The starting design was a 122-residue nanobody modelled against the carrier domain of phthioceranic/hydroxyphthioceranic acid synthase from Mycobacterium bovis.

Target sequence: DEWPARLRQLVAEQVSLILRRTVDPDRPLPEYGLDSLGALELRTRIETETGIRLAPKNVSATVRGLADHLYEQLAPDDAPAAALSSQ

Starting design: EVQLQASGGGFVQPGGSLRLSCAASGATSGLNVAGWFRQAPGKEREFVSAILLAGFDLHYYADSVKGRFTISRDNSKNTVYLQMNSLRAEDTATYYCAWLRRTRYSGDLAYWGQGTQVTVSS

This is the structural model for those sequences.
Amino acid sequence: DEWPARLRQLVAEQVSLILRRTVDPDRPLPEYGLDSLGALELRTRIETETGIRLAPKNVSATVRGLADHLYEQLAPDDAPAAALSSQ
Amino acid sequence: EVQLQASGGGFVQPGGSLRLSCAASGATSGLNVAGWFRQAPGKEREFVSAILLAGFDLHYYADSVKGRFTISRDNSKNTVYLQMNSLRAEDTATYYCAWLRRTRYSGDLAYWGQGTQVTVSS
Repeated sequence: DEWPARLRQLVAEQVSLILRRTVDPDRPLPEYGLDSLGALELRTRIETETGIRLAPKNVSATVRGLADHLYEQLAPDDAPAAALSSQ
Repeated sequence: EVQLQASGGGFVQPGGSLRLSCAASGATSGLNVAGWFRQAPGKEREFVSAILLAGFDLHYYADSVKGRFTISRDNSKNTVYLQMNSLRAEDTATYYCAWLRRTRYSGDLAYWGQGTQVTVSS
């Protein structure tokens, strides 16, 4: 499944631009010193790249957790057509 | 209000190609995913392909079309395309485009085109 891996790559790239280092995808970002300014920058970058507005708590997660959250928001769902035809 | 105009359908022999277009007009701000669905008579509508409209290049295909169909976008024209190669009889369907706001609450908002007929027949 290609989509989850690509989202993890996107998140990792944005995080490394902010923190200037590679991070363990399973270690919480605040443990690397991501402060509130860095968190705002990360949320802004992700919104630019995906169109998804993140809550502040989303960037207290790991790279993997954030990418999984984005996948849940973005991935097509095989849900019934009624969910896809609103408004 | 968003209006979608789908076009590019037609009749083609097996192994042939068609390119579908879906042009959006109106207030498209906030819509971040576009996609193609299809429905054959007597069958449920099924997912074909989707593409992220934001900065990151992300796209997805149903297994039945992977390797044969290619989705793309031209954001300057608010248009999404589906290049369909190596067409088969089972690809015969009405193809619908949709433009979606995928947010924290999946499926919140969707706009649908009227559909364009694709017929693959020897």

Structures and outcomes alike were computed, so a prediction rather than an assay settled each comparison. Numbering runs sequentially along each chain and follows no antibody scheme.

The binder leaned mainly on its CDR2 loop. Its Phe56 lay against target Arg6, Leu7, Leu10 and Glu49, while the loop's backbone hydrogen-bonded to that of target Thr48 and Glu49. From CDR1, Asn32 bonded to the backbone of target Thr50. CDR3 reached target Gln73 to Ala75, and framework residues Phe47 and Tyr60 rested on target Pro76. Each step altered the baseline, meaning the best design so far.

Step 1 changed binder Gly55 to Asn and Arg104 to Glu. The glycine had bonded to target Thr48 and Glu49, the arginine to target Gln73. With these substitutions, the binder was predicted to rank far above the baseline, and it replaced it. In a shifted pose, Asn55 held target Glu49 through both backbone and side chain, while Glu104 hydrogen-bonded to target Asn58, His69 and the Ala55 backbone. Either set of polar contacts could explain the gain.

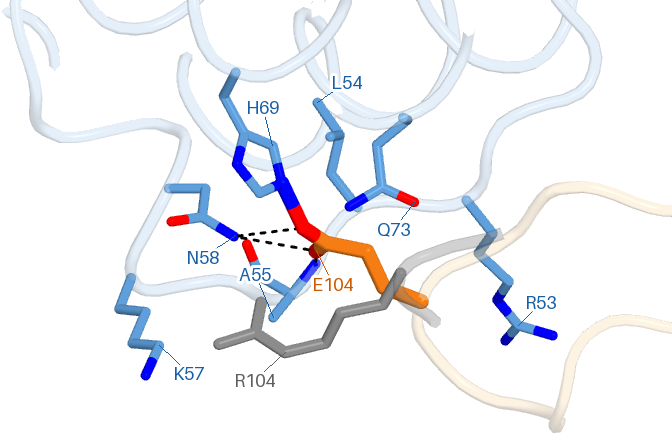
Binder Arg104 (gray) to Glu (orange), with target residues including Asn58, His69 and Gln73 in blue. Only one of the repeated predictions is pictured each time, with dashes for its possible hydrogen bonds; the description keeps to bonds found in a majority of the models.

Step 2 changed binder Leu58, which lay against target Trp3 and Leu7, to Met. Predicted binding deteriorated, so leucine stayed. Methionine kept those partners and reached target Tyr71 and Leu74, but binder Asp57 and Thr103 lost their hydrogen bonds to the target. The longer side chain may have gained its contacts at their expense.

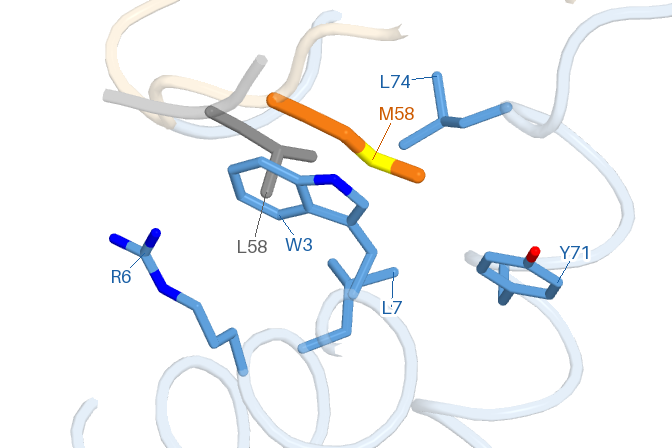
Binder Leu58 to Met, near target Trp3, Leu7, Tyr71 and Leu74.

Step 3 combined Ala54 to Asn with Glu104 to His. The binder's alanine had touched target Thr50, and its glutamate had bonded to target Ala55, Asn58 and His69. The computed result was a large loss relative to the baseline, and the pair was dropped. No reliable pose emerged, so crowding at binder position 54 and broken bonds at 104 were only possibilities.

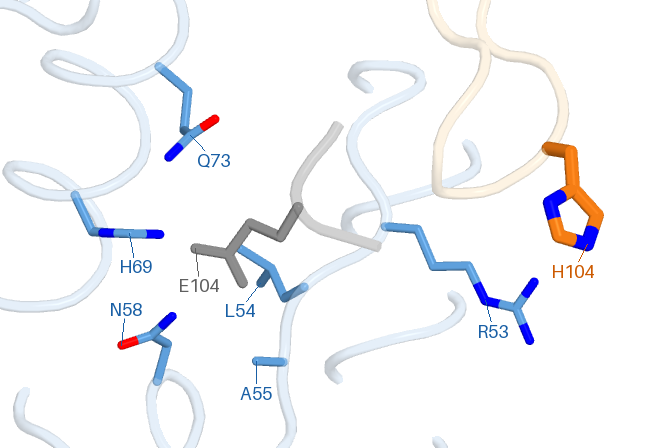
Binder Glu104 to His, laid onto the earlier pose beside target Asn58, His69 and Gln73.

Step 4 changed binder Asn32 to Ile. The asparagine had bonded to the backbone of target Thr50 and touched target Gly51. The target was predicted to find this variant a much looser partner, so the baseline stood. Isoleucine still touched Gly51, but the hydrogen bond vanished and the pose moved. A hydrocarbon side chain cannot satisfy a polar backbone group, which probably mattered here.

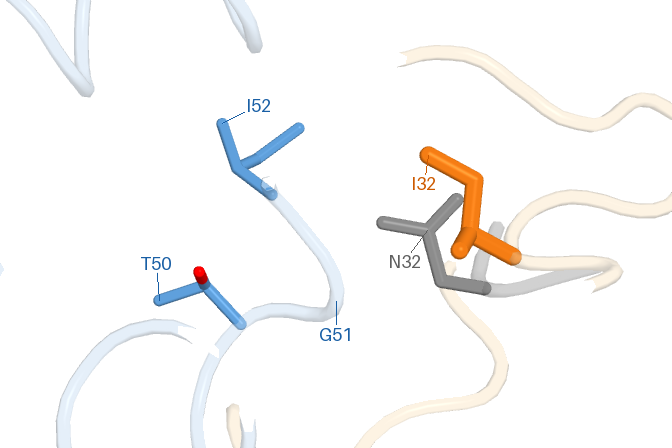
Binder Asn32 to Ile, beside target Thr50, Gly51 and Ile52.

Step 5 changed binder Asn32 to Ala and Arg102 to Gln. These had bonded to the target backbone at Thr50 and Gln73, respectively. The variant's predicted binding ranked far below the baseline, and it was set aside. It could not be placed with confidence. Losing the asparagine's bond would fit step 4, though the other substitution may have contributed.

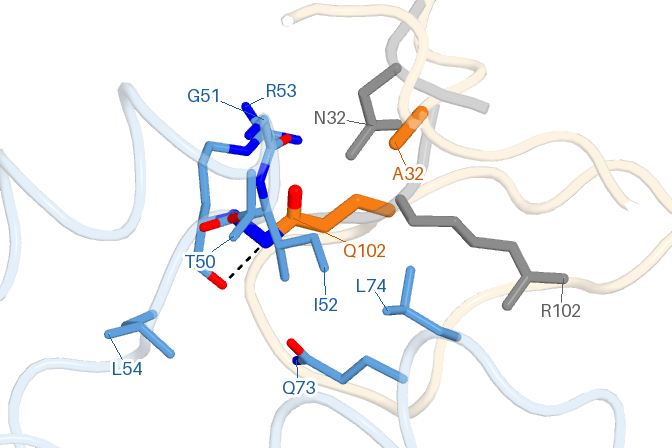
Binder Arg102 to Gln and Asn32 to Ala, near target Thr50, Gly51 and Gln73.

Step 6 changed binder Leu52 to Ile and Thr103 to Asp. The leucine had rested on target Thr50, and the threonine had bonded to the backbone of target Arg53. Modelled binding deteriorated sharply, and neither substitution was kept. With no dependable pose, contacts could not explain why.

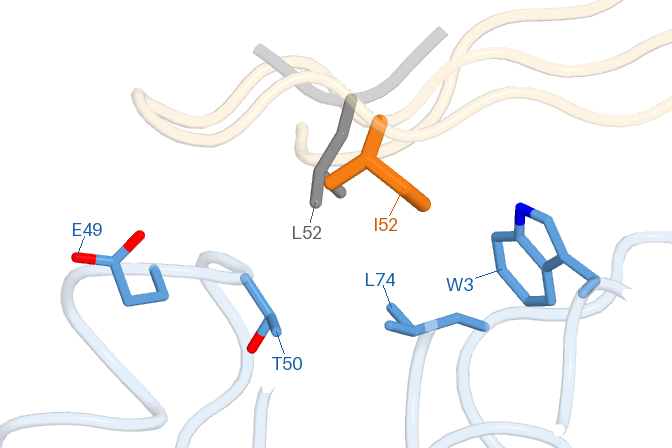
Binder Leu52 to Ile, among target Trp3, Glu49, Thr50 and Leu74.

Step 7 changed binder Val33 to Trp and Arg102 to Lys. The valine had only grazed target Leu74, while the arginine had bonded to the backbone of target Gln73. The computed result was a gain in binding, and this became the baseline. Trp33 spread across target Leu74, Ala79 and Pro80, whereas Lys102 made little contact. The pose shifted, and binder Asn32 moved its bond to the backbone of target Gly51. A broad ring covering a nonpolar patch was a plausible cause, although this step did not isolate it.

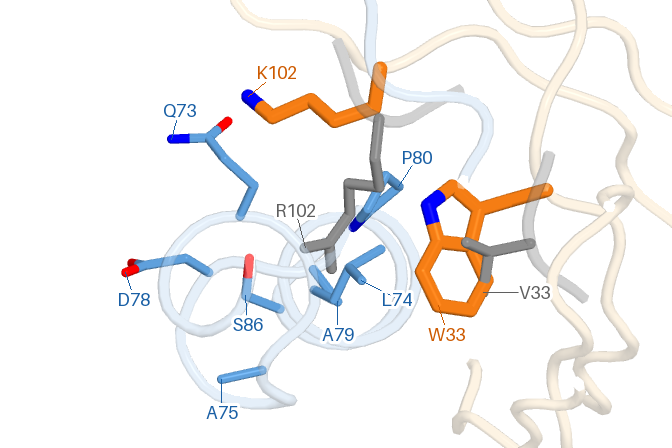
Binder Arg102 to Lys and Val33 to Trp, near target Gln73, Leu74, Ala79 and Pro80.

Step 8 changed binder Thr103, by then only brushing target Gly51 and Arg53, to Gln. The prediction gave the target a tighter partner, and the substitution was carried forward. Gln103 hydrogen-bonded to the backbone of both residues and lay against target Ile52 and Arg53. Its longer reach and amide tip apparently outweighed binder Glu104's lost contacts with target Leu54, Ala55 and Asn58.

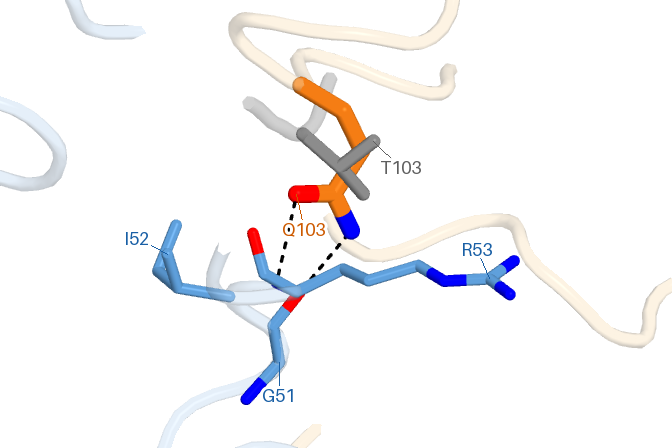
Binder Thr103 to Gln, alongside target Gly51, Ile52 and Arg53.

Step 9 changed binder Ala50 to Phe and Gln103 to Leu. The alanine had touched target Pro80, and the glutamine had held the target backbone at Gly51 and Arg53. This binder was predicted to rank far below the baseline and was discarded. In the altered pose, Phe50 met target Ala79 and Pro80, Leu103 found no steady partner, and binder Asn32 lost its bond. Either the missing amide or the added bulk could have been responsible.

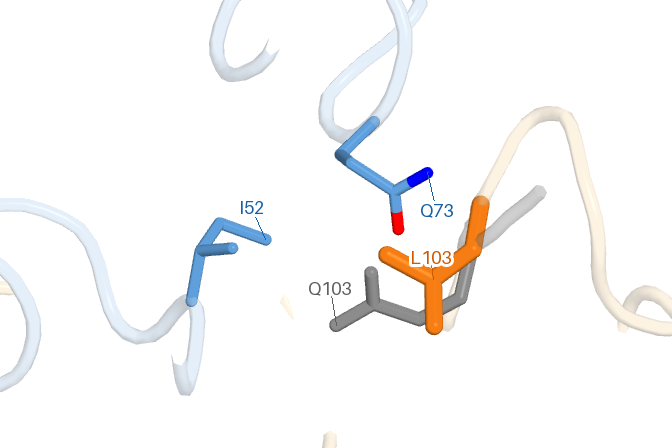
Binder Gln103 to Leu, with the old binder laid onto the new pose near target Ile52 and Gln73.

Step 10 changed binder Trp33 to Val and Phe56 to Ile. The tryptophan had covered target Leu74, Ala79 and Pro80, and the phenylalanine target Trp3, Arg6, Leu7 and Leu10. Predicted binding deteriorated greatly, so both rings stayed. The pose moved, Val33 merely skimmed target Leu74, and Ile56 kept only Leu10 of that group, though it touched target Thr50 and retained its backbone bond. The smaller side chains probably left both patches poorly covered.

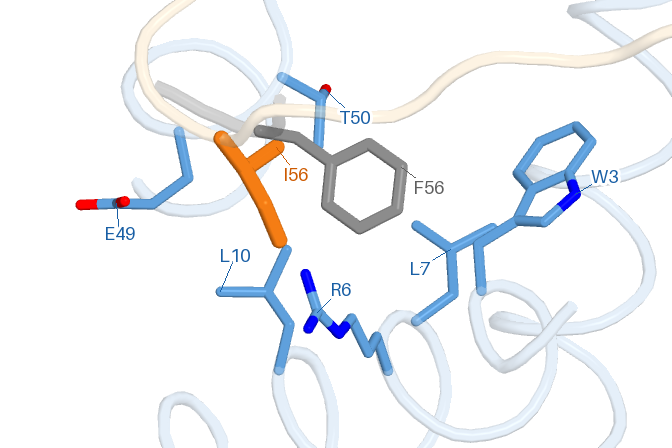
Binder Phe56 to Ile, near target Trp3, Arg6, Leu7 and Leu10.

Step 11 paired Trp33 to Val with Gln103 to Val, at the binder residues that met the target's Leu74 patch and its Gly51 to Arg53 backbone. The modelled result was a large loss in binding, leaving the baseline in place. The pose shifted, and both valines made only glancing contact. Valine seemed too short for either site, but the two effects could not be separated.

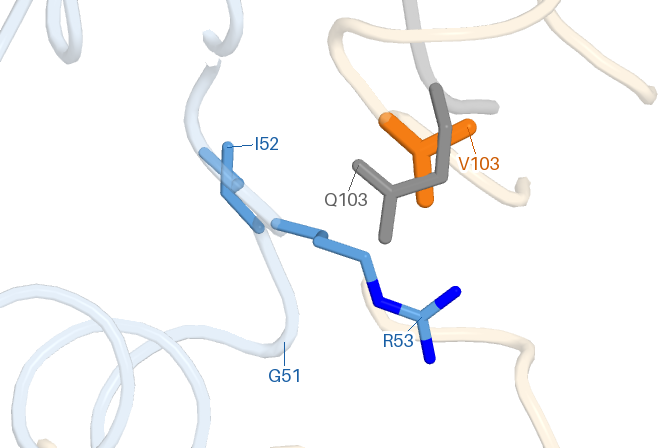
Binder Gln103 to Val, beside target Gly51, Ile52 and Arg53.

Step 12 changed binder Asp57, whose backbone bonded to target Arg6, to Lys. The target was expected to find it an essentially unchanged partner, and aspartate was retained. Lysine made the same bond. Reversing the charge probably mattered little because the contact ran through the binder's main chain.

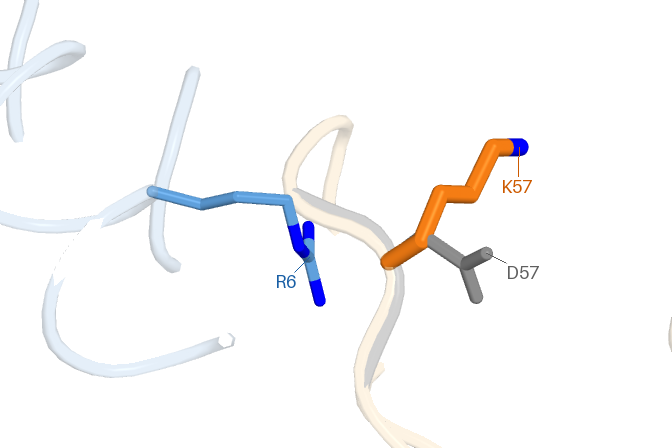
Binder Asp57 to Lys, next to target Arg6.

Step 13 changed binder Ala54 to Leu and Phe56 to Gln. The alanine had sat on target Thr50, and the ring on the target helix spanning Trp3 to Leu10. Predicted binding ranked far below the baseline, which stood. No trustworthy pose was found. A polar amide would plausibly suit that largely nonpolar patch poorly, and leucine may have been too large.

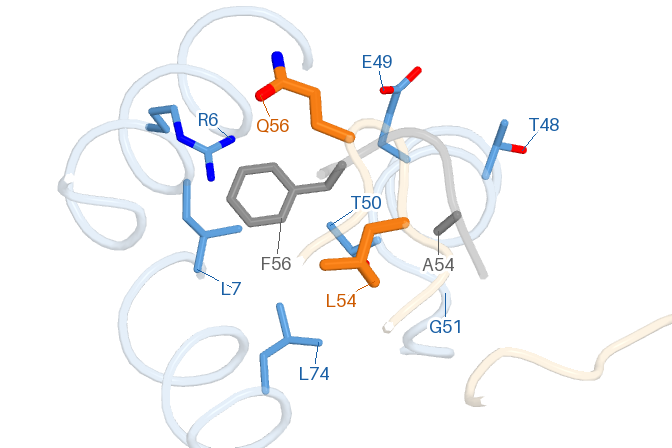
Binder Phe56 to Gln and Ala54 to Leu, laid onto the earlier pose near target Arg6, Leu7, Glu49 and Thr50.

Step 14 changed binder Asp108, which scarcely reached target Ala83, to Leu. Computed binding remained comparable, and the baseline was kept. Leucine made the same faint contact, suggesting that this position was too peripheral for its chemistry to count.

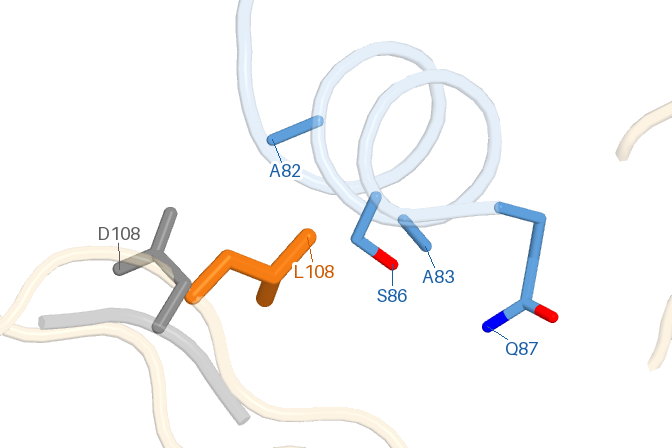
Binder Asp108 to Leu, near target Ala82, Ala83 and Ser86.

Step 15 changed binder Ala50 to Val and Tyr105 to Thr. These had rested on target Pro80 and Ala55, respectively. The predicted result was parity with the baseline, so neither was adopted. Val50 only brushed target Pro80, and Thr105 target Arg53. The original contacts probably contributed little.

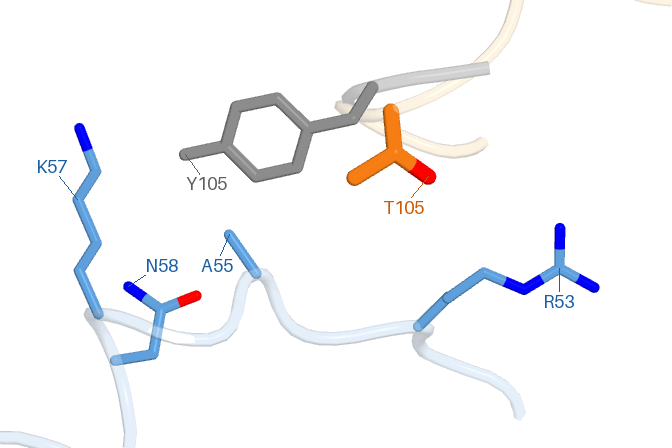
Binder Tyr105 to Thr, near target Arg53, Ala55, Lys57 and Asn58.

Step 16 changed binder Ala54 to Gly and Leu100 to Gly. The alanine had touched target Thr50, and the leucine target Pro80 and Leu84. The target was predicted to find this a far looser partner, and the variant was dropped. Its placement was uncertain. Glycine removes side-chain packing and makes loops more flexible, and either effect might have hurt.

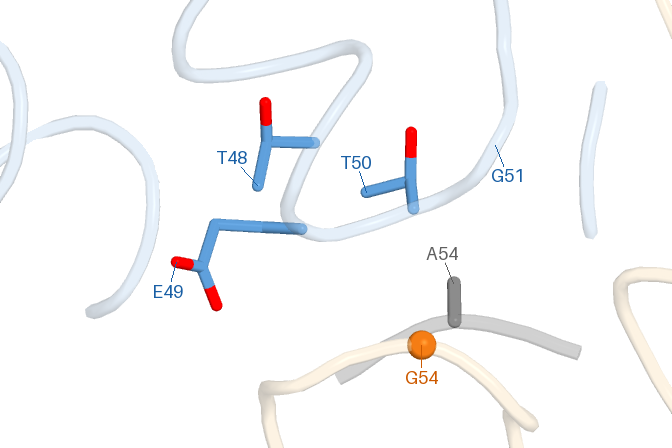
Binder Ala54 to Gly, beside target Thr48, Glu49, Thr50 and Gly51.

The best design came from step 8 and was predicted to bind far better than the start. It carried Val33 to Trp, Gly55 to Asn, Arg102 to Lys, Thr103 to Gln and Arg104 to Glu.

Final design: EVQLQASGGGFVQPGGSLRLSCAASGATSGLNWAGWFRQAPGKEREFVSAILLANFDLHYYADSVKGRFTISRDNSKNTVYLQMNSLRAEDTATYYCAWLRKQEYSGDLAYWGQGTQVTVSS

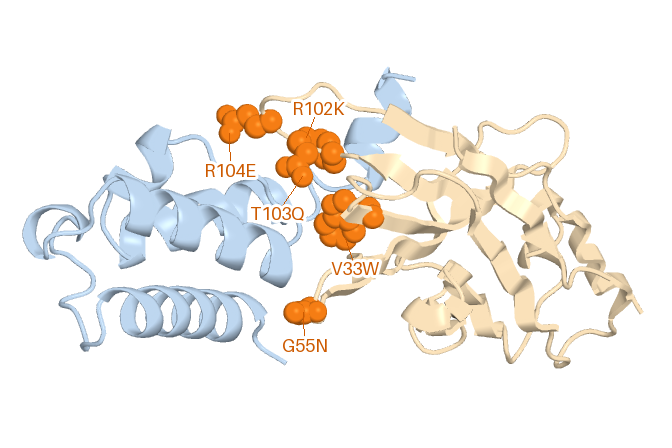
The whole final complex, with the target pale blue, the binder pale orange and the side chains that differ from the start as orange spheres.

The predictions favored a binder that hydrogen-bonded along target Glu49 to Arg53 and covered the nearby nonpolar patches with aromatic rings. The bonds came from binder Asn32, Asn55 and Gln103, with single substitutions supporting the amides at 32 and 103. The rings were binder Phe56, on the target's Trp3 to Leu10 helix, and binder Trp33, on target Leu74, Ala79 and Pro80. Binder Glu104 added a bond to target His69, though it, Asn55 and both rings were tested only in paired substitutions.

Elsewhere on the binder, the predictions preferred leucine to methionine at 58, and every pair that replaced Ala54 fared much worse. The substitutions tried at 57, 105 and 108 offered no advantage. The changes to avoid were those that traded the backbone-binding amides for hydrocarbon side chains or shrank the aromatic rings.